Q: What chemical problem does this site pose?

A: The target, the Cry22Aa Ig-like domain-containing protein from Zunongwangia, presents aromatic rings mixed with polar groups. A binder has to cover the rings without leaving buried polar atoms unpaired. The structures here are computer models, and the effects on binding are predicted from them, not measured.

Q: These are the starting sequences.

Target: MATATLFNSCSPEDPITSEVTYYPELNLLGDATVLVEQGTSFDDPGIEAIIQGESVEYETNGNVDTAIPGMYSLSYSVENEDGFAATVDRTIYVYENNGSIAGFWYGSSGNGSEFPVLITSTADPNVFNITDVLVGHYEYGVNYGPNYAVPSTITVNGDNISSPGGSNAFGVWTVDAPSISADKTTMNWGATLASQSFSLSGLRLDKVTP

Starting minibinder: GEELYPAKVTVDGEEMLVPLTEEHFEEIEEEGKYEPPLLVNGEKEKFYVIEKDGKLFLQRVDDPESLYEMTLN

This is the structural model for those sequences.
Amino acid sequence: MATATLFNSCSPEDPITSEVTYYPELNLLGDATVLVEQGTSFDDPGIEAIIQGESVEYETNGNVDTAIPGMYSLSYSVENEDGFAATVDRTIYVYENNGSIAGFWYGSSGNGSEFPVLITSTADPNVFNITDVLVGHYEYGVNYGPNYAVPSTITVNGDNISSPGGSNAFGVWTVDAPSISADKTTMNWGATLASQSFSLSGLRLDKVTP
Amino acid sequence: GEELYPAKVTVDGEEMLVPLTEEHFEEIEEEGKYEPPLLVNGEKEKFYVIEKDGKLFLQRVDDPESLYEMTLN
């Protein structure tokens, strides 16, 4: 046996002048992103929080109101004895399922990657809020964050849709040639940032049906 | 907040928009490069924003001879 036996080097007579700091390890239990149909229950799976191989208690901040469609965040945190904190988050989308375009959608701007887009009802049955007409391309795909989403509305008039577009950190975007499938589960459009003579094409949304 | 200078560039036939700030220009001047988050054809790729002969370029990290001129508006 060899031994490179590693050795705590403090002799019994030496003062210990520093200690090793053990940071919390936080592991989500269940999915980091959770979809919940409006009006159904949500049971928070929680996390596993460990310091030096031992489970520790953690604090949960935030709440999810399943009666109100929207994006919700739960934050789980632990602070060790030395005051170092660790945090991990879970995102919950409360979505509508009522036969309209309101609901949870996956946005795509290229091959393979899909991003969360939530569409919610307004007081007008033909007008809906959308979290990002750029379908997550900058917010999640390139990962520039929420200031690069373009919140807007969608108006549905029979088999046609329209949107006034909106703004993000880059400037004002228009929505080009929006279309919706006959079963209302797929939408496609382009977006133009006229200030930069720049357009995104092939933006696509696919509705998630439970 | 901080003023944004969108820079337009085409890489492998895909036109892209890269947000640059004064802090990024300072980094380019002081360190010679800035590495932005980028997707090219849906894949994360590593590029530097550099200045050469008074112009901005994206330079592919794995092929430094691949330079793509950026324009500001």
């Amino acid at each position: 046996m060899a031994t490179a036996t590693l050795f705590n080097s403090c002799s019994p007579e030496d003062p210990i002048t520093s200690e090793v700091t053990y940071y919390p390890e936080l592991n989500l239990l269940g999915d980091a992103t959770v979809l919940v149909e409006q009006g159904t229950s949500f049971d928070d799976p929680g996390i596993e929080a460990i310091i030096q191989g031992e489970s520790v208690e953690y604090e949960t901040n935030g709440n999810v109101d399943t009666a109100i469609p929207g994006m919700y965040s739960l934050s789980y945190s632990v602070e060790n004895e030395d005051g170092f904190a660790a945090t991990v988050d879970r995102t919950i989308y409360v979505y509508e399922n009522n036969g309209s375009i309101a609901g949870f959608w996956y946005g795509s701007s290229g091959n393979g990657s899909e991003f969360p887009v939530l569409i919610t009802s307004t007081a007008d049955p033909n007008v809906f809020n959308i979290t990002d007409v750029l379908v997550g391309h900058y917010e999640y795909g390139v990962n520039y964050g929420p200031n690069y989403a373009v919140p807007s509305t969608i108006t549905v008039n029979g088999d046609n849709i329209s949107s006034p577009g909106g703004s993000n950190a880059f400037g004002v975007w228009t929505v080009d040639a929006p279309s919706i499938s006959a079963d209302k589960t797929t939408m496609n459009w382009g977006a133009t940032l006229a200030s930069q003579s720049f357009s995104l094409s092939g933006l696509r949304l696919d509705k998630v049906t439970p | 907040g901080e003023e944004l200078y969108p820079a337009k560039v085409t890489v492998d036939g895909e036109e892209m928009l890269v947000p640059l700030t004064e802090e990024h220009f300072e980094e380019i001047e002081e360190e010679g490069k800035y590495e932005p988050p980028l997707l090219v054809n849906g894949e994360k790729e590593k590029f530097y924003v550099i200045e050469k002969d008074g112009k901005l370029f994206l330079q592919r990290v794995d092929d430094p001879e691949s330079l793509y001129e950026m324009t500001l508006n």

Each candidate is an edit to the working design, the best so far. How do I tell the chains apart?

A: Every target residue we discuss is numbered above 100, and every binder residue below.

Q: Binder P6, in the first strand, rests against target F170 and Q196. Does P6K strengthen binding?

A: No, predicted binding gets far weaker. No reliable bound arrangement emerges, so the reason is uncertain, but a flexible, charged lysine probably suits F170 less well than a compact proline ring.

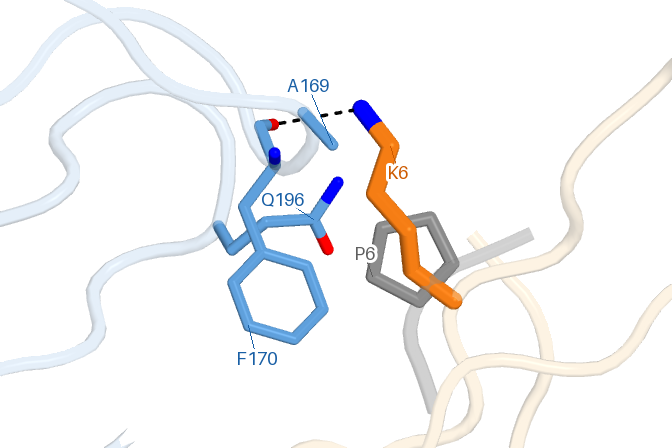
P6K near target A169, F170 and Q196, with the old side chain gray, the new one orange and target residues blue. Here and below, any dashes link polar atoms that lie close in one sampled model; the text counts only contacts that most of the models share.

Q: K8, in the same strand, hydrogen-bonds to the target backbone at Q196 and S197 and lies against F198. How would you describe the impact of K8E?

A: Strongly negative, most likely. The binder sits differently, with E8 only grazing Y148. Lysine can donate hydrogen bonds to backbone carbonyls and a carboxylate cannot, which may explain the loss.

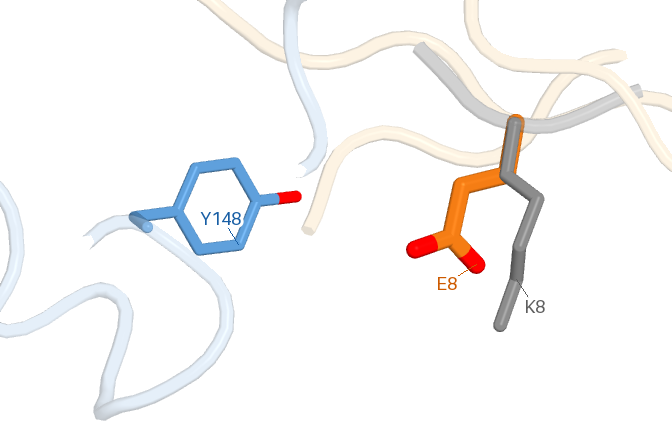
K8E and target Y148, with the old binder laid onto the new pose.

Q: Loop residue K44 just brushes target G141. If the K44R variant were made, would it lose grip?

A: No, its predicted grip would tighten, and it becomes the working design. R44 hydrogen-bonds to the backbone of G141 and V142. Arginine's longer reach and broad array of donors probably suit the carbonyls of this helix.

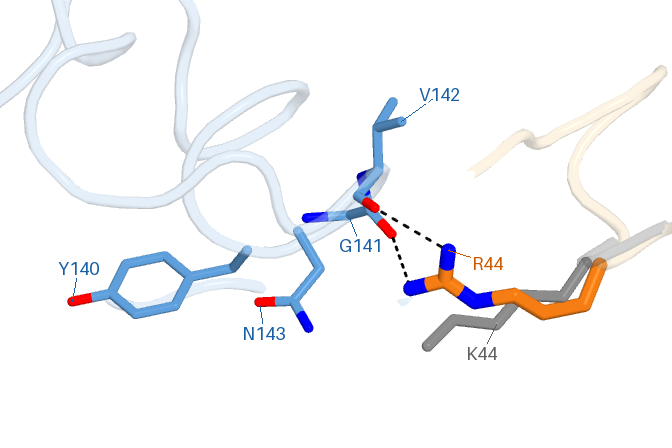
K44R beside target Y140, G141, V142 and N143.

Q: N73, the binder's C-terminal residue, makes slight contact with target Q196. Compared with the working design, does N73Y improve binding?

A: No, predicted binding declines sharply. Y73 lies against Y144, and the binder adopts a different pose. The new aromatic contact may come at the expense of the original fit.

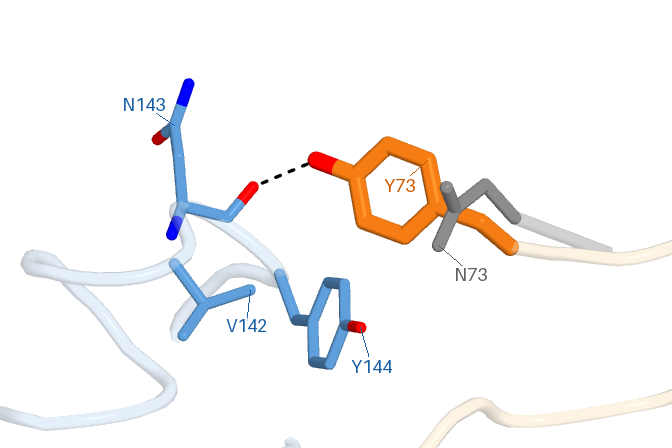
N73Y with target V142, N143 and Y144, the old binder laid onto the new pose.

Q: Loop residue L4 sits against target Y148, A169 and F170. Does L4V strengthen binding?

A: Yes, it is predicted to, and it joins K44R in the working design. V4 keeps only A169, while the backbone of binder L17 gains a hydrogen bond to Y144. The smaller side chain may let the second strand settle closer.

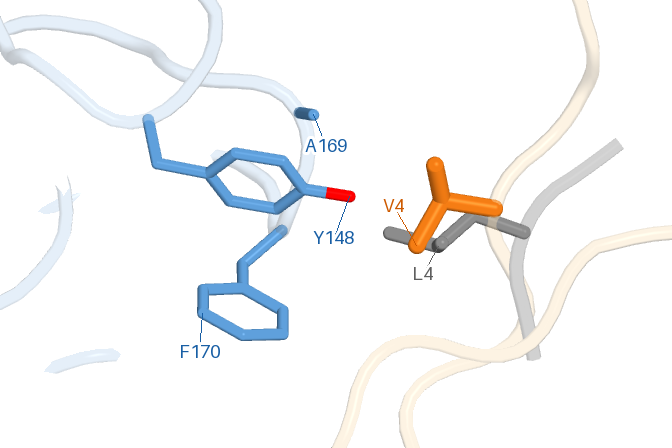
L4V near target Y148, A169 and F170.

Q: P19, in the second strand, nestles among target Y144, Y148 and F170. What is the impact of P19I?

A: Very negative, most likely. I19 meets the same rings and adds a backbone hydrogen bond to Y144. However, V4 leaves A169, and L17 loses its bond to Y144 and its contact with W173. The branched side chain seems to displace its neighbours.

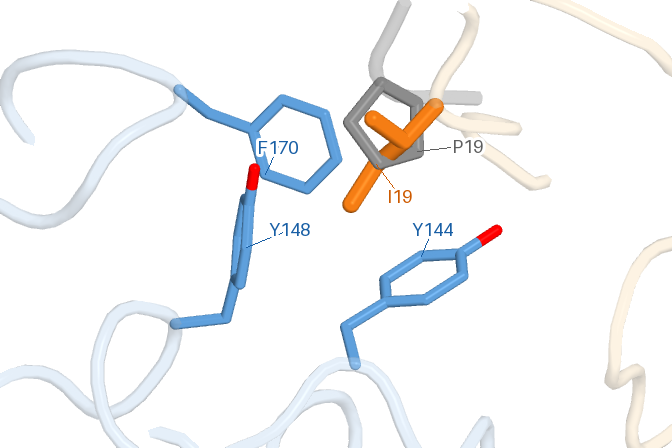
P19I among target Y144, Y148 and F170.

Q: M16, also in the second strand, only skims target F198. Would an M16H variant lose grip?

A: No, its predicted grip stays about the same, and the edit is not kept. H16 is just as marginal to F198, so this side chain probably contributes little.

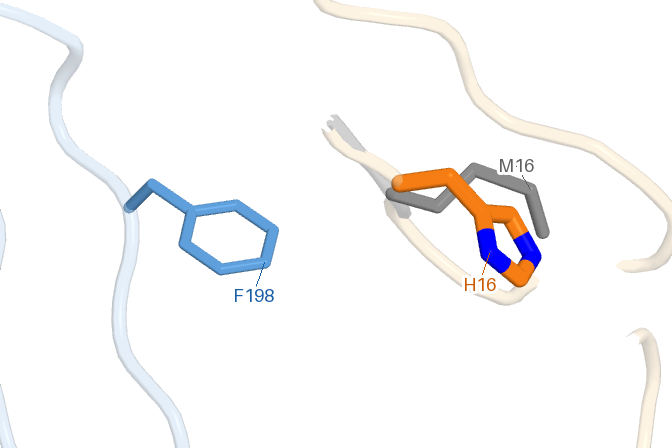
M16H near target F198.

Q: Loop residue L38 lightly touches target V142 and Y144. Does L38F improve on the working design?

A: No, predicted binding declines. F38 packs against those residues, and binder L39 gains a backbone-to-backbone hydrogen bond with V142 and contact with N143. But P37 stops packing on Y144, and R44 loses its bonds to G141 and V142, losses that apparently outweigh the gains.

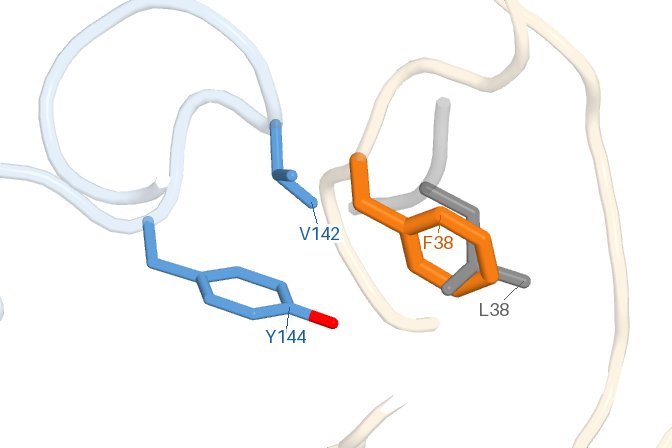
L38F with target V142 and Y144, the old binder laid onto the new pose.

Q: In the working design, K8 hydrogen-bonds to the backbone of target Q196. Does K8A strengthen binding?

A: No, binding is expected to be much weaker. A8 has no lasting contact, and P6 leaves Q196 as N73 moves against it. Together with K8E, this suggests that the lysine's reach and donor group matter, since removing them is costly even without adding negative charge.

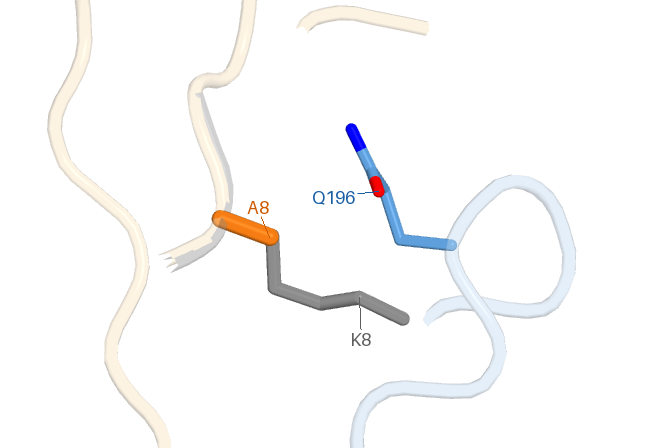
K8A near target Q196.

Q: V18, in the second strand, grazes target Y144 and F170. How would you describe the effect of V18W?

A: Strongly negative, most likely. W18 still only grazes them, while P37 loses its packing on Y144 and R44 its bonds to G141 and V142. The bulky ring may disturb the binder's nearby loop.

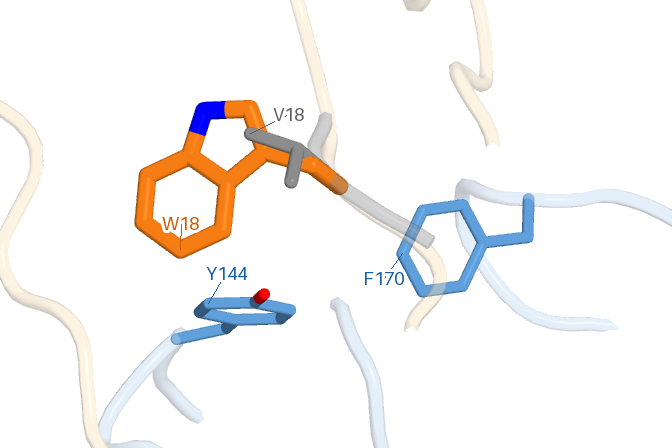
V18W near target Y144 and F170.

Q: E15, in that strand too, lies against target F198. If E15Q were made, would the grip loosen?

A: No, the modelled grip is about the same, so E15 stays. Q15 also lies against F198, suggesting that the contact does not depend on charge.

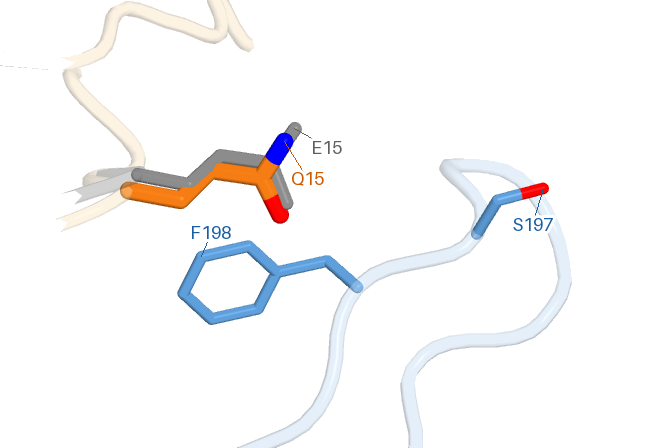
E15Q beside target S197 and F198.

Q: Does E15L, at that same contact with F198, bind better than the working design?

A: No, predicted binding is on a par, and the edit is set aside. L15 covers F198 too. The carbon portion of any of these side chains probably suffices.

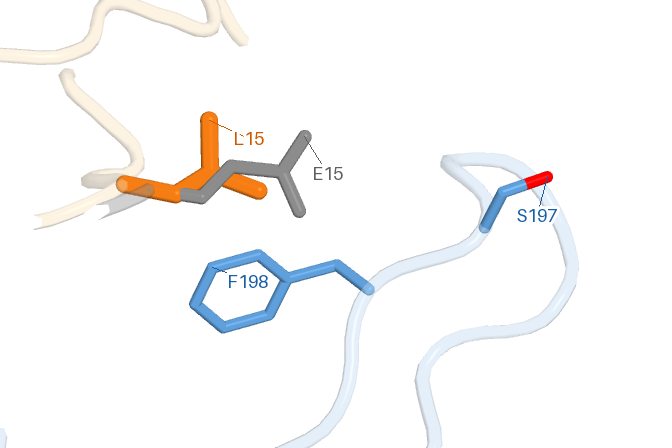
E15L beside target S197 and F198.

Q: R44 hydrogen-bonds to the target backbone at G141 and V142. Does R44E strengthen binding?

A: No, predicted binding gets far weaker. E44 finds no stable partner, although V4 picks up F170. The computed order of arginine, lysine, then glutamate fits a site that presents carbonyl oxygens and favors a long, positive donor.

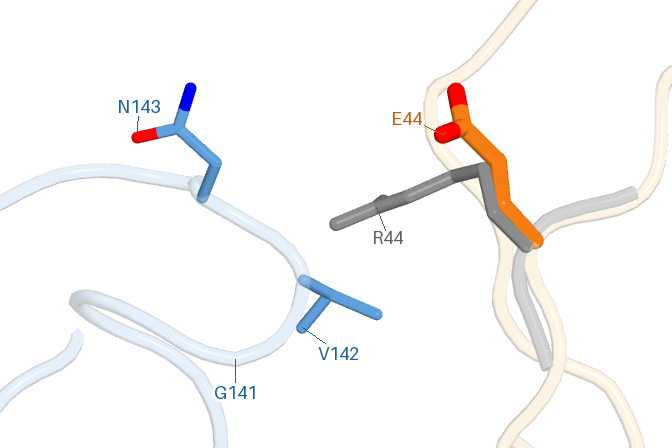
R44E near target G141, V142 and N143.

Q: L17 packs against target F170, W173, Q196 and F198, and its backbone bonds to Y144. What impact does L17I have?

A: Negligible, most likely, so leucine remains. I17 gives up W173 and the bond to Y144, but keeps the rest and reaches Y138. An aliphatic side chain of the same size seems to fill this space comparably.

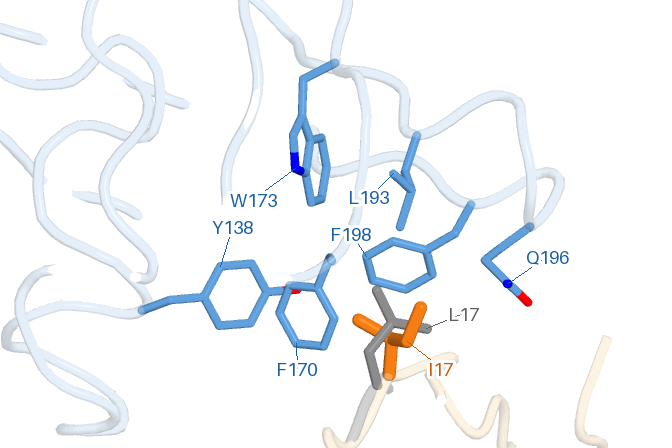
L17I among target Y138, F170, W173, L193, Q196 and F198.

Q: N73 now brushes target S195 and Q196. Would the N73K variant lose grip?

A: No, its expected grip is much the same, and it is not adopted. K73 lies along those residues and hydrogen-bonds to the S195 backbone. At a presumably mobile chain end, such a bond may be worth little.

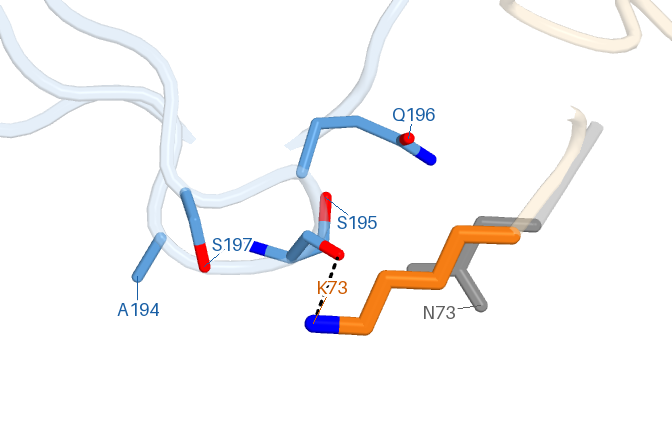
N73K beside target A194, S195, Q196 and S197.

Q: Back at L17, with its Y144 bond and its packing on F170, W173, Q196 and F198, does L17W improve binding?

A: No, predicted binding falls steeply, and the model offers no trustworthy pose. Since isoleucine is tolerated, tryptophan is probably too large for the space.

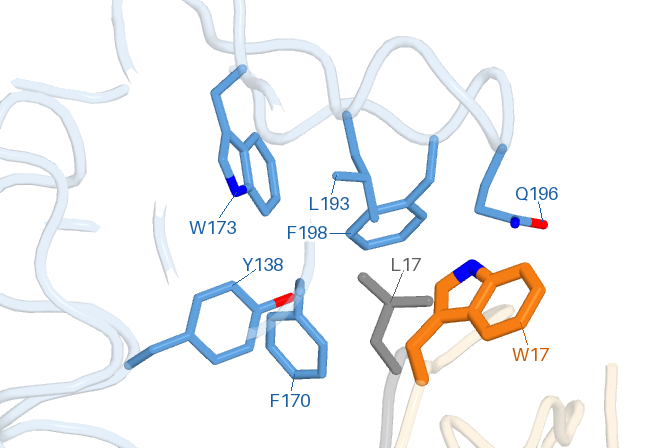
L17W among target Y138, F170, W173, L193, Q196 and F198.

Q: Loop residue G42 is in faint contact with target N111. Does G42Y strengthen binding?

A: No, predicted binding gets weaker. Y42 packs against N111 and H137 and hydrogen-bonds to H137, while V4 gains contact with F170, K8 with Q196 and L17 with Y138. Yet P37's packing on Y144, L39's on V142 and R44's bond to V142 all go. Replacing flexible glycine may reshape the loop.

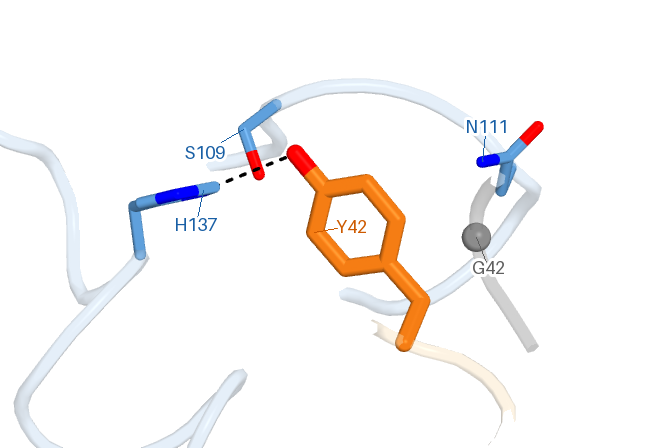
G42Y near target S109, N111 and H137.

Q: M16 still only skims target F198. How would you describe the impact of M16L?

A: Negligible, most likely, so methionine stays. L16 skims F198 as well, and K8 gains packing against Q196. As with histidine, the side chain seems too peripheral to matter.

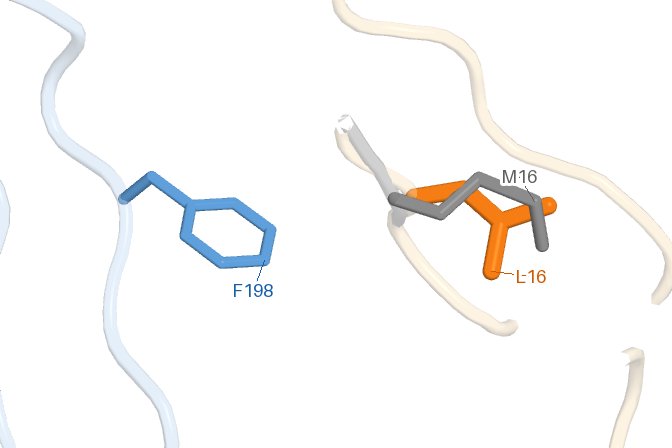
M16L near target F198.

Q: Which design is best overall?

A: The one carrying K44R and L4V. It is predicted to bind far better than the start, and its modelled interface is a confident one.

Final design: GEEVYPAKVTVDGEEMLVPLTEEHFEEIEEEGKYEPPLLVNGEREKFYVIEKDGKLFLQRVDDPESLYEMTLN

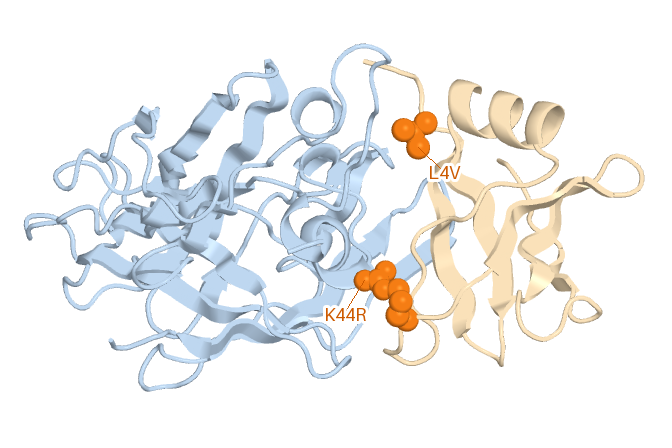
The final complex, with the target pale blue, the binder pale orange and the side chains that differ from the start as orange spheres.

Q: What does this target want from a binder?

A: The predictions favor compact nonpolar side chains against its aromatic patch: proline at binder positions 6 and 19, leucine or isoleucine at 17, and valine over leucine at 4. On either side, they favor long, positive donors to the target backbone, with K8 reaching Q196 and R44 reaching G141 and V142. P37 on Y144 and L39 on V142 complete the modelled interface, though neither is edited directly. Positions 15 and 16 tolerate the alternatives tried, and 73 accepts lysine.

The predictions disfavor glutamate at 8 or 44, alanine at 8, lysine at 6, isoleucine at 19, and the large aromatics tried at 17, 18, 38, 42 and 73. They give little reason to add a contact if it dislodges the existing packing and backbone hydrogen bonds.